# Side-chain changes in an antibody against a competence-specific genes regulator

The target, a competence-specific genes regulator from Gammaproteobacteria: MSDFSDFLREQFSHLGDVSVRRMFGGAGLFCDGLMFALVADEVVYLKVDDHNRAAFEEKELEPFVYQRKAQPVTLSYHRAPEEIFDDPDAARYWGRLALDAAVRGRKT

The starting antibody Fv: VH: EVQLVESGGGLVQPGRSLRLSCTASGFTLKDDIMDWVRQAPGKGLEWVAEIQNEAKNYHTEYAESVKGRFTISRDDSKSIVYLQMNSLRTEDTALYYCTRFAIGDDGDDGLIYDIVWGKGTTVTVSS VL: DIQMTQSPSSVSASVGDRVTITCRASQSISNELNWYQQKPGKAPKLLIYKASNLKSGVPSRFSGSGSGTDFTLTISSLQPEDFASYFCQQEYSDPSTFGGGTKVEME

Computed backbone of the complex, before any changes:
Amino acid sequence: MSDFSDFLREQFSHLGDVSVRRMFGGAGLFCDGLMFALVADEVVYLKVDDHNRAAFEEKELEPFVYQRKAQPVTLSYHRAPEEIFDDPDAARYWGRLALDAAVRGRKT
Amino acid sequence: EVQLVESGGGLVQPGRSLRLSCTASGFTLKDDIMDWVRQAPGKGLEWVAEIQNEAKNYHTEYAESVKGRFTISRDDSKSIVYLQMNSLRTEDTALYYCTRFAIGDDGDDGLIYDIVWGKGTTVTVSS
Amino acid sequence: DIQMTQSPSSVSASVGDRVTITCRASQSISNELNWYQQKPGKAPKLLIYKASNLKSGVPSRFSGSGSGTDFTLTISSLQPEDFASYFCQQEYSDPSTFGGGTKVEME
Repeated sequence: MSDFSDFLREQFSHLGDVSVRRMFGGAGLFCDGLMFALVADEVVYLKVDDHNRAAFEEKELEPFVYQRKAQPVTLSYHRAPEEIFDDPDAARYWGRLALDAAVRGRKT
Repeated sequence: EVQLVESGGGLVQPGRSLRLSCTASGFTLKDDIMDWVRQAPGKGLEWVAEIQNEAKNYHTEYAESVKGRFTISRDDSKSIVYLQMNSLRTEDTALYYCTRFAIGDDGDDGLIYDIVWGKGTTVTVSS
Repeated sequence: DIQMTQSPSSVSASVGDRVTITCRASQSISNELNWYQQKPGKAPKLLIYKASNLKSGVPSRFSGSGSGTDFTLTISSLQPEDFASYFCQQEYSDPSTFGGGTKVEME
């Protein structure tokens, strides 16, 4: 675990009890057992679905792309806007958007 | 559970053809990237072919040693991946594995990264 | 093609030993290296992906390290079920290529 992951856990703590798990070459942020954010190379990506995609596209927030050989794989996680790092209201707003998407995608 | 079962191997003469099948179960074949990998007797593993998912227009890639002779294809509605092997050579003798590369959102458990292999099917090319 | 050179080709070890296996790539592959365990007559099983990430369910005695060209798989305290062959795979570029393997056998 890194200091950056600890910082993010605190930044999103108003969503509830946020935990960090190592995964995917980086870290996943979980709330109530649901993953809502991915951290890779110190970049934060938030979970996106059809309901919240417009907000991310409006701000031109790119999706996480995993390069596998010459073929990219696009995941349903988009970059978080930079204001989440120093604006608690932004962290609350964007974190809620991501967690709501995770709740809608719950399979159990 | 995710399972891959290869079939269609056998003994054939050089110059003949075989078609291998890989039947997938325990998941819906759709967004997965599928490969064939082979292991000749007493040798290391060699990648053979790959087929992308629908989002990548089912693009295929082949090892140079099989290009022009082998064709990978998939039928997602049947959960089957094929390897058509034409103009077989003795050097193609190997245990052929089907593999599944899965990366993506698992919902409850977050992201997954996994590579699943079948048990393989044996192809022997001998006169 | 990126050549993967794996060493040693075999190692004799006892339960409890620390075992180290290395793979060297002919050019930088960043961290795009997987480690597999394979027992005779069985399909390979993924142990570690992207150089250092332990696959779920794999015992913590397995660890991976390295980036660029030099990579290491370590078994901190060998258990009876760990006698097997191990090999690396690069997935940085096509064609994906594999190390020649290392057989870990009982001394």

Numbering runs sequentially along each chain and follows no antibody convention. Every structure here is predicted, and each effect reflects a model's assessment of the interface, not a measurement.

The site has a hydrophobic region and a charged one. Target F24, M35, L38, Y66, V73, L75 and Y77 form a largely nonpolar surface, covered by heavy-chain I103, L111 and Y113 of CDR-H3. Nearby, a target loop presents R68 and K69 to the acidic side chains of heavy-chain D35 and E50 and light-chain E91 and D94.

## Step 1: heavy-chain Y113L

Heavy-chain Y113, in CDR-H3, lies against target F24 and Y66. Replacing it with leucine is predicted to strengthen binding, and the variant becomes the working design.

Leucine keeps both partners. Heavy-chain F101 now also meets target Y66, and light-chain K50 hydrogen-bonds to the backbone of target Q67, although heavy-chain D108 stops packing against target K107. The smaller side chain may let its neighbours settle closer.

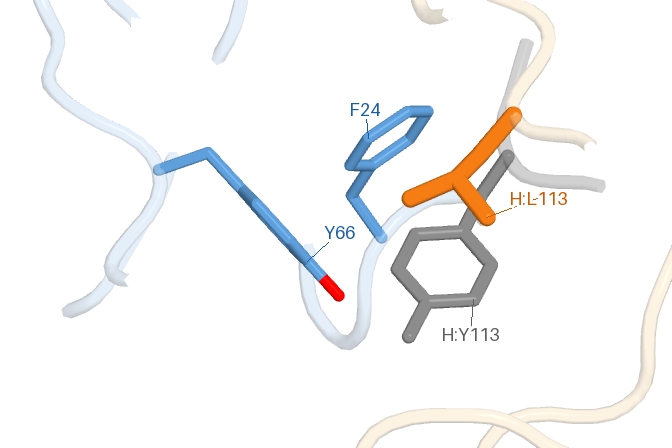
Heavy-chain Y113L beside target F24 and Y66, with the old side chain gray, the new one orange and target residues blue. Each close-up shows one of several predicted models, with close polar atoms joined by dashes; the text follows the consensus of the predictions, so the two can differ.

## Step 2: heavy-chain L113F

Phenylalanine replaces the leucine that touches target F24 and Y66. The variant scores far below the working design, so L113 stays.

The model cannot place this antibody reliably, leaving its contacts unknown. Since leucine outperforms both tyrosine and phenylalanine, the space probably suits a compact aliphatic group better than a rigid ring.

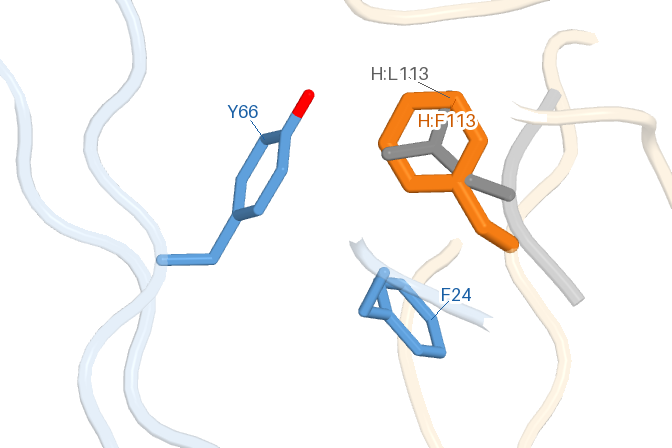
Heavy-chain L113F with target F24 and Y66.

## Step 3: heavy-chain L111M

Heavy-chain L111, in CDR-H3, nestles among target F24, M35, L38, L75 and Y77. Methionine here is expected to hurt and is not kept.

It retains only F24 and M35 as packing partners. Light-chain Y49 gains contact with target F24, while light-chain N53 loses a hydrogen bond to the backbone of target G25. An unbranched, flexible chain seems to fill this hollow less completely than leucine.

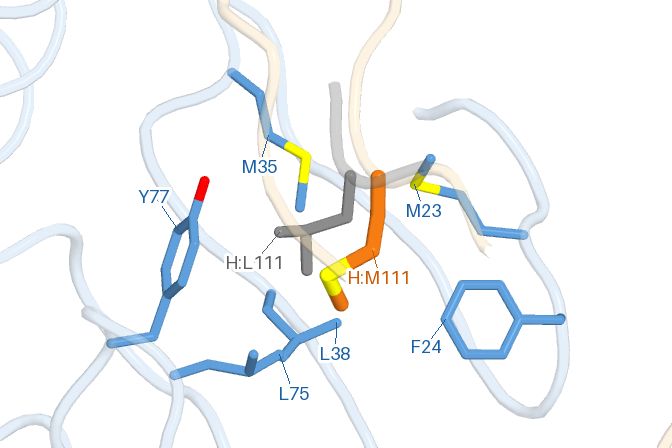
Heavy-chain L111M among target M23, F24, M35, L38, L75 and Y77.

## Step 4: heavy-chain K56N

In the working design, heavy-chain K56 of CDR-H2 donates a hydrogen bond to the backbone of target P72. The change to asparagine is predicted to weaken binding, and lysine remains.

Asparagine bonds instead to the backbone and side chain of target T74. The salt bridge from heavy-chain D35 to target R68 disappears, as does packing between heavy-chain L111 and target Y77. Satisfying the shorter residue may shift the antibody at the expense of other contacts.

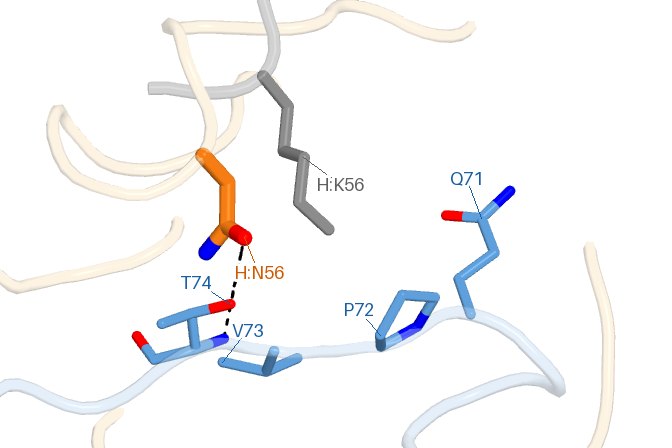
Heavy-chain K56N near target Q71, P72, V73 and T74.

## Step 5: heavy-chain D108E

Heavy-chain D108, in CDR-H3, hydrogen-bonds through its backbone to target R21. Lengthening it to glutamate is predicted to be advantageous, and E108 joins the working design.

That bond persists, heavy-chain G107 adds a backbone-to-backbone hydrogen bond with target M35, and light-chain Y49 meets target F24. With charge unchanged, the benefit plausibly comes from a better-seated loop.

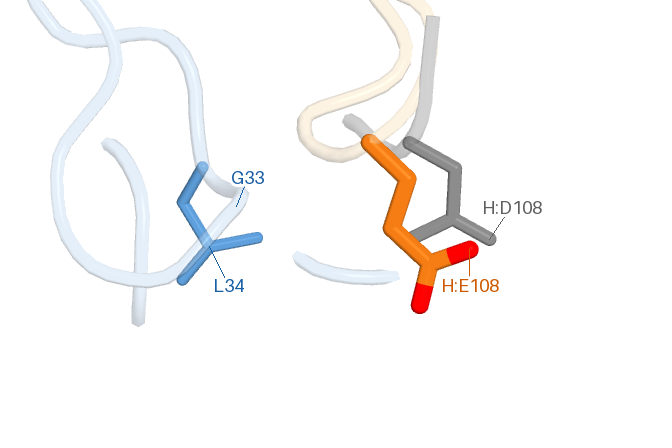
Heavy-chain D108E near target G33 and L34.

## Step 6: heavy-chain I33D

Heavy-chain I33, in CDR-H1, only grazes target R68 and V73. Aspartate in its place is predicted to be severely damaging and is discarded.

No dependable arrangement of the complex emerges. Isoleucine may support the surrounding loops, or another carboxylate may be unwelcome beside the acids already gathered around target R68.

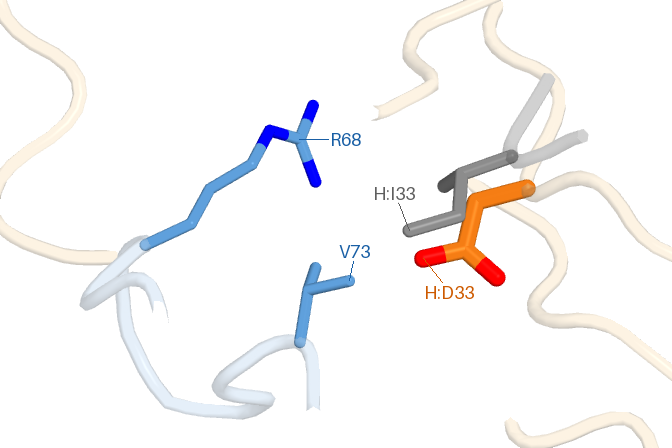
Heavy-chain I33D overlaid on the earlier design's pose, with target R68 and V73.

## Step 7: heavy-chain I103Y

Heavy-chain I103, in CDR-H3, rests on target F24, Y66 and L75. The tyrosine variant scores far below the working design, which keeps isoleucine.

Its position on the target is too uncertain to interpret. A long ring with a polar tip probably cannot fit the space that isoleucine occupies.

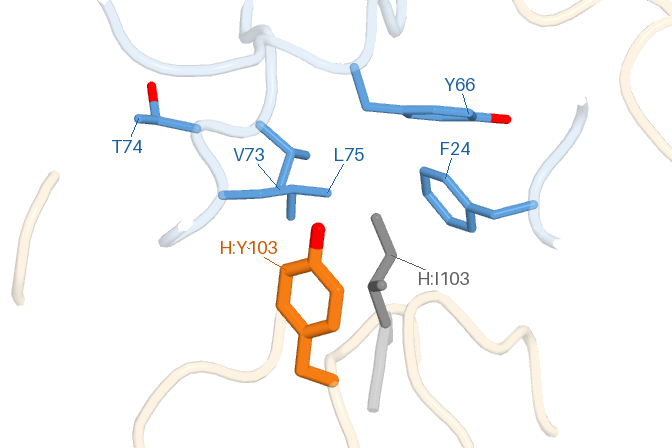
Heavy-chain I103Y superimposed on the earlier design's pose, with target F24, Y66, V73, T74 and L75.

## Step 8: heavy-chain L111F

Heavy-chain L111, still touching target F24, M35, L38, L75 and Y77, becomes phenylalanine. This is predicted to weaken binding greatly, and leucine is retained.

The ring misses target L38 and Y77. Heavy-chain I103 gains target V73, but heavy-chain G107 and E108 lose their backbone hydrogen bonds, and heavy-chain Q52 leaves target Q71. Extra bulk likely displaces the loop. Taken with methionine, this suggests that hydrophobicity needs a matching shape here.

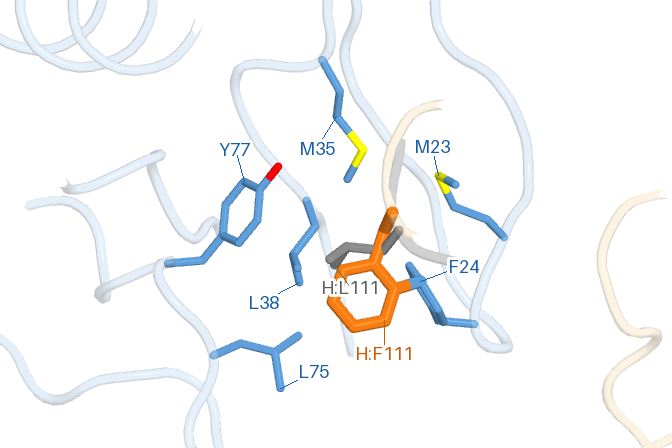
Heavy-chain L111F among target M23, F24, M35, L38, L75 and Y77.

## Step 9: light-chain E32Y

Light-chain E32, in CDR-L1, sits against target Q67. Exchanging it for tyrosine is expected to hurt badly, so glutamate stays.

The prediction yields no trustworthy complex to explain why. The ring might crowd the target loop, and losing an acid near that basic segment might also matter.

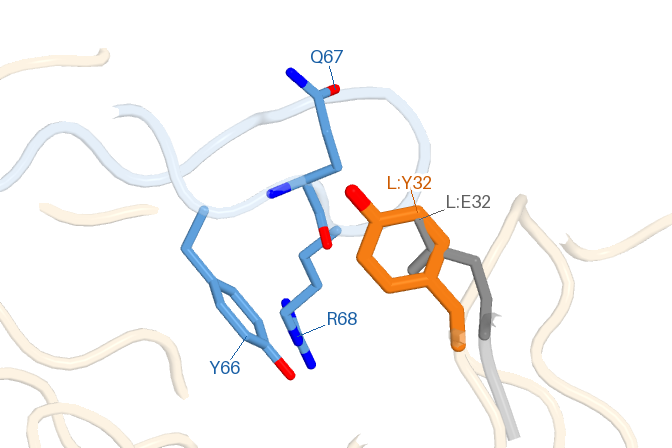
Light-chain E32Y laid onto the earlier design's pose, with target Y66, Q67 and R68.

## Step 10: heavy-chain E50W

Heavy-chain E50, in CDR-H2, forms salt bridges with target R68 and K69. Tryptophan here is predicted to be highly damaging and is rejected.

Both bridges vanish, and the indole takes over contact with target Q71 from heavy-chain Q52. Heavy-chain K56 loses its bond to target P72, and heavy-chain L111 loses target Y77. New contacts, including a salt bridge from light-chain E91 to target K69, do not compensate. Lost charge, added bulk or both could be responsible.

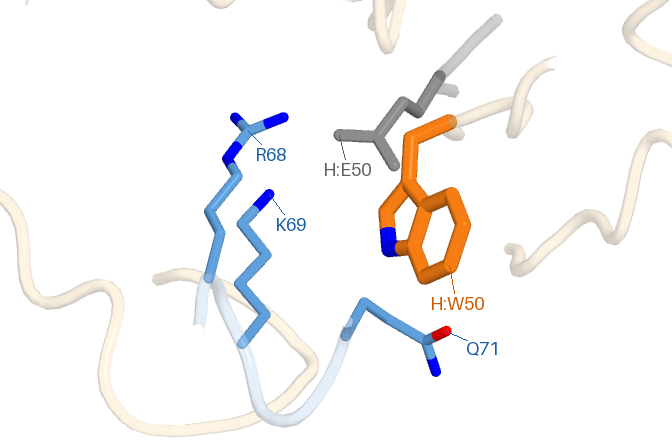
Heavy-chain E50W with target R68, K69 and Q71.

## Step 11: heavy-chain E50T

The same glutamate, paired with target R68 and K69, is changed to the small, neutral threonine. The result scores far below the working design, and E50 remains.

Threonine touches target Q71 and forms neither bridge, while light-chain E91 shifts its packing from target R68 to K69. Because small and large replacements both fare poorly, the missing carboxylate is the likeliest shared cause.

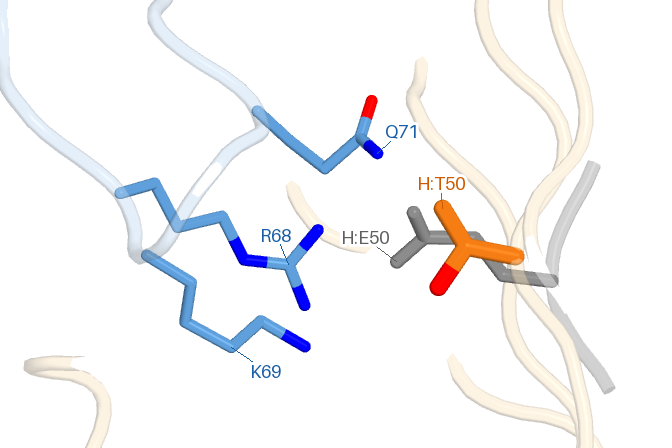
Heavy-chain E50T with target R68, K69 and Q71.

## Step 12: heavy-chain Q52T

Heavy-chain Q52, in CDR-H2, lies alongside target Q71. Threonine is predicted to weaken binding and is not carried forward.

It still reaches Q71. Heavy-chain I103 and D106 gain contact with target V73 and K107 respectively, while light-chain N53 leaves target G25. These shifts do not clearly explain the decline, though glutamine's longer reach may suit the position.

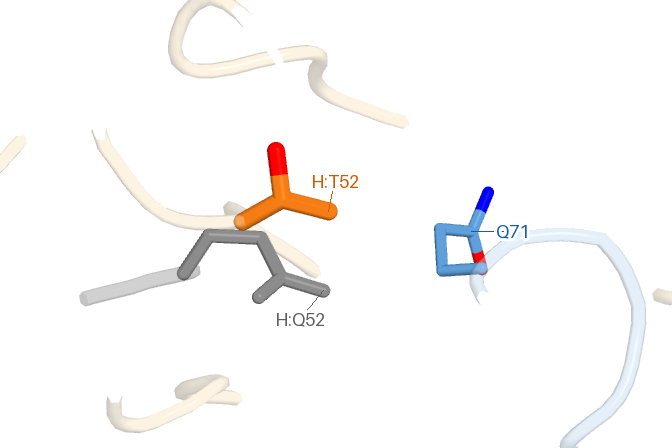
Heavy-chain Q52T beside target Q71.

## Step 13: heavy-chain D109R

Heavy-chain D109, in CDR-H3, makes only glancing contact with target M23. Reversing its charge with arginine is expected to help, and R109 enters the working design.

Arginine merely brushes target M23 and F30, while heavy-chain K56 gains a hydrogen bond to target Q71. The local contacts offer little explanation, so an indirect effect on loop shape or overall electrostatics is possible.

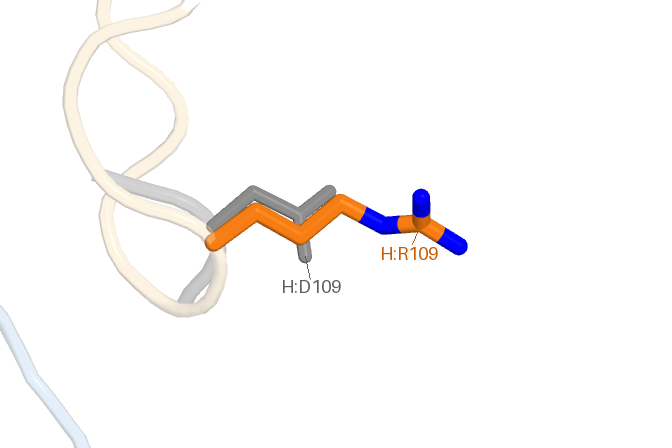
Heavy-chain D109R, with no target residue near enough to be drawn.

## Step 14: heavy-chain R109L

Leucine replaces the arginine that skims target M23 and F30. The variant scores below the working design, so R109 is kept.

Leucine touches the same pair just as lightly, and light-chain N53 gains a hydrogen bond to the backbone of target G25. The contacts do not account for the loss, but a position at the rim may favor a well-solvated side chain.

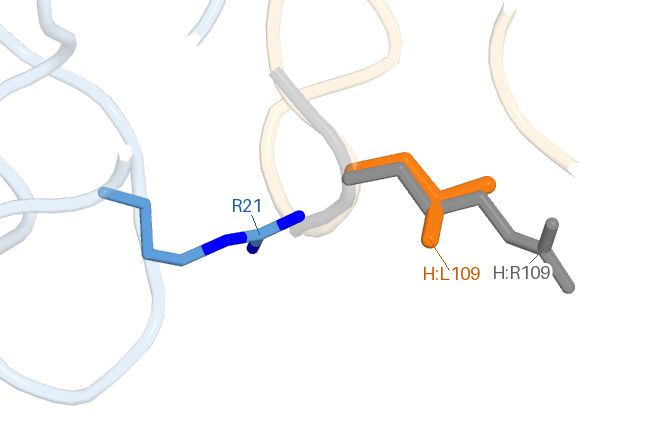
Heavy-chain R109L near target R21.

## The resulting design

The best design combines heavy-chain Y113L, D108E and D109R. It scores far above the starting antibody, and its interface is predicted with confidence.

Its sequence: VH: EVQLVESGGGLVQPGRSLRLSCTASGFTLKDDIMDWVRQAPGKGLEWVAEIQNEAKNYHTEYAESVKGRFTISRDDSKSIVYLQMNSLRTEDTALYYCTRFAIGDDGERGLILDIVWGKGTTVTVSS VL: DIQMTQSPSSVSASVGDRVTITCRASQSISNELNWYQQKPGKAPKLLIYKASNLKSGVPSRFSGSGSGTDFTLTISSLQPEDFASYFCQQEYSDPSTFGGGTKVEME

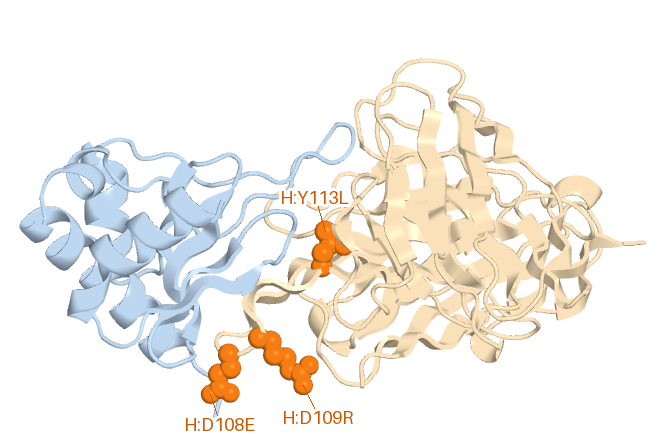
The whole final complex, with the target pale blue, the antibody pale orange and side chains that differ from the start as orange spheres.

## What this target wants from a binder

On the hydrophobic surface, the predictions favor branched aliphatic side chains: heavy-chain I103, L111 and L113. Aromatic replacements for any of them are strongly disfavored, and methionine is a poorer option at 111.

At target R68 and K69, they favor negative charge, most clearly at heavy-chain E50. Heavy-chain D35 and light-chain E91 and D94 complete that modelled network, and heavy-chain D105 pairs with target K47, although no step tests these residues.

Around the edges, the predictions prefer long polar side chains at heavy-chain Q52, K56, E108 and R109, along with heavy-chain I33 and light-chain E32. They argue against shortening those polar heavy-chain residues, placing aspartate at heavy-chain 33 or tyrosine at light-chain 32, or assuming that a residue with little target contact can be changed freely.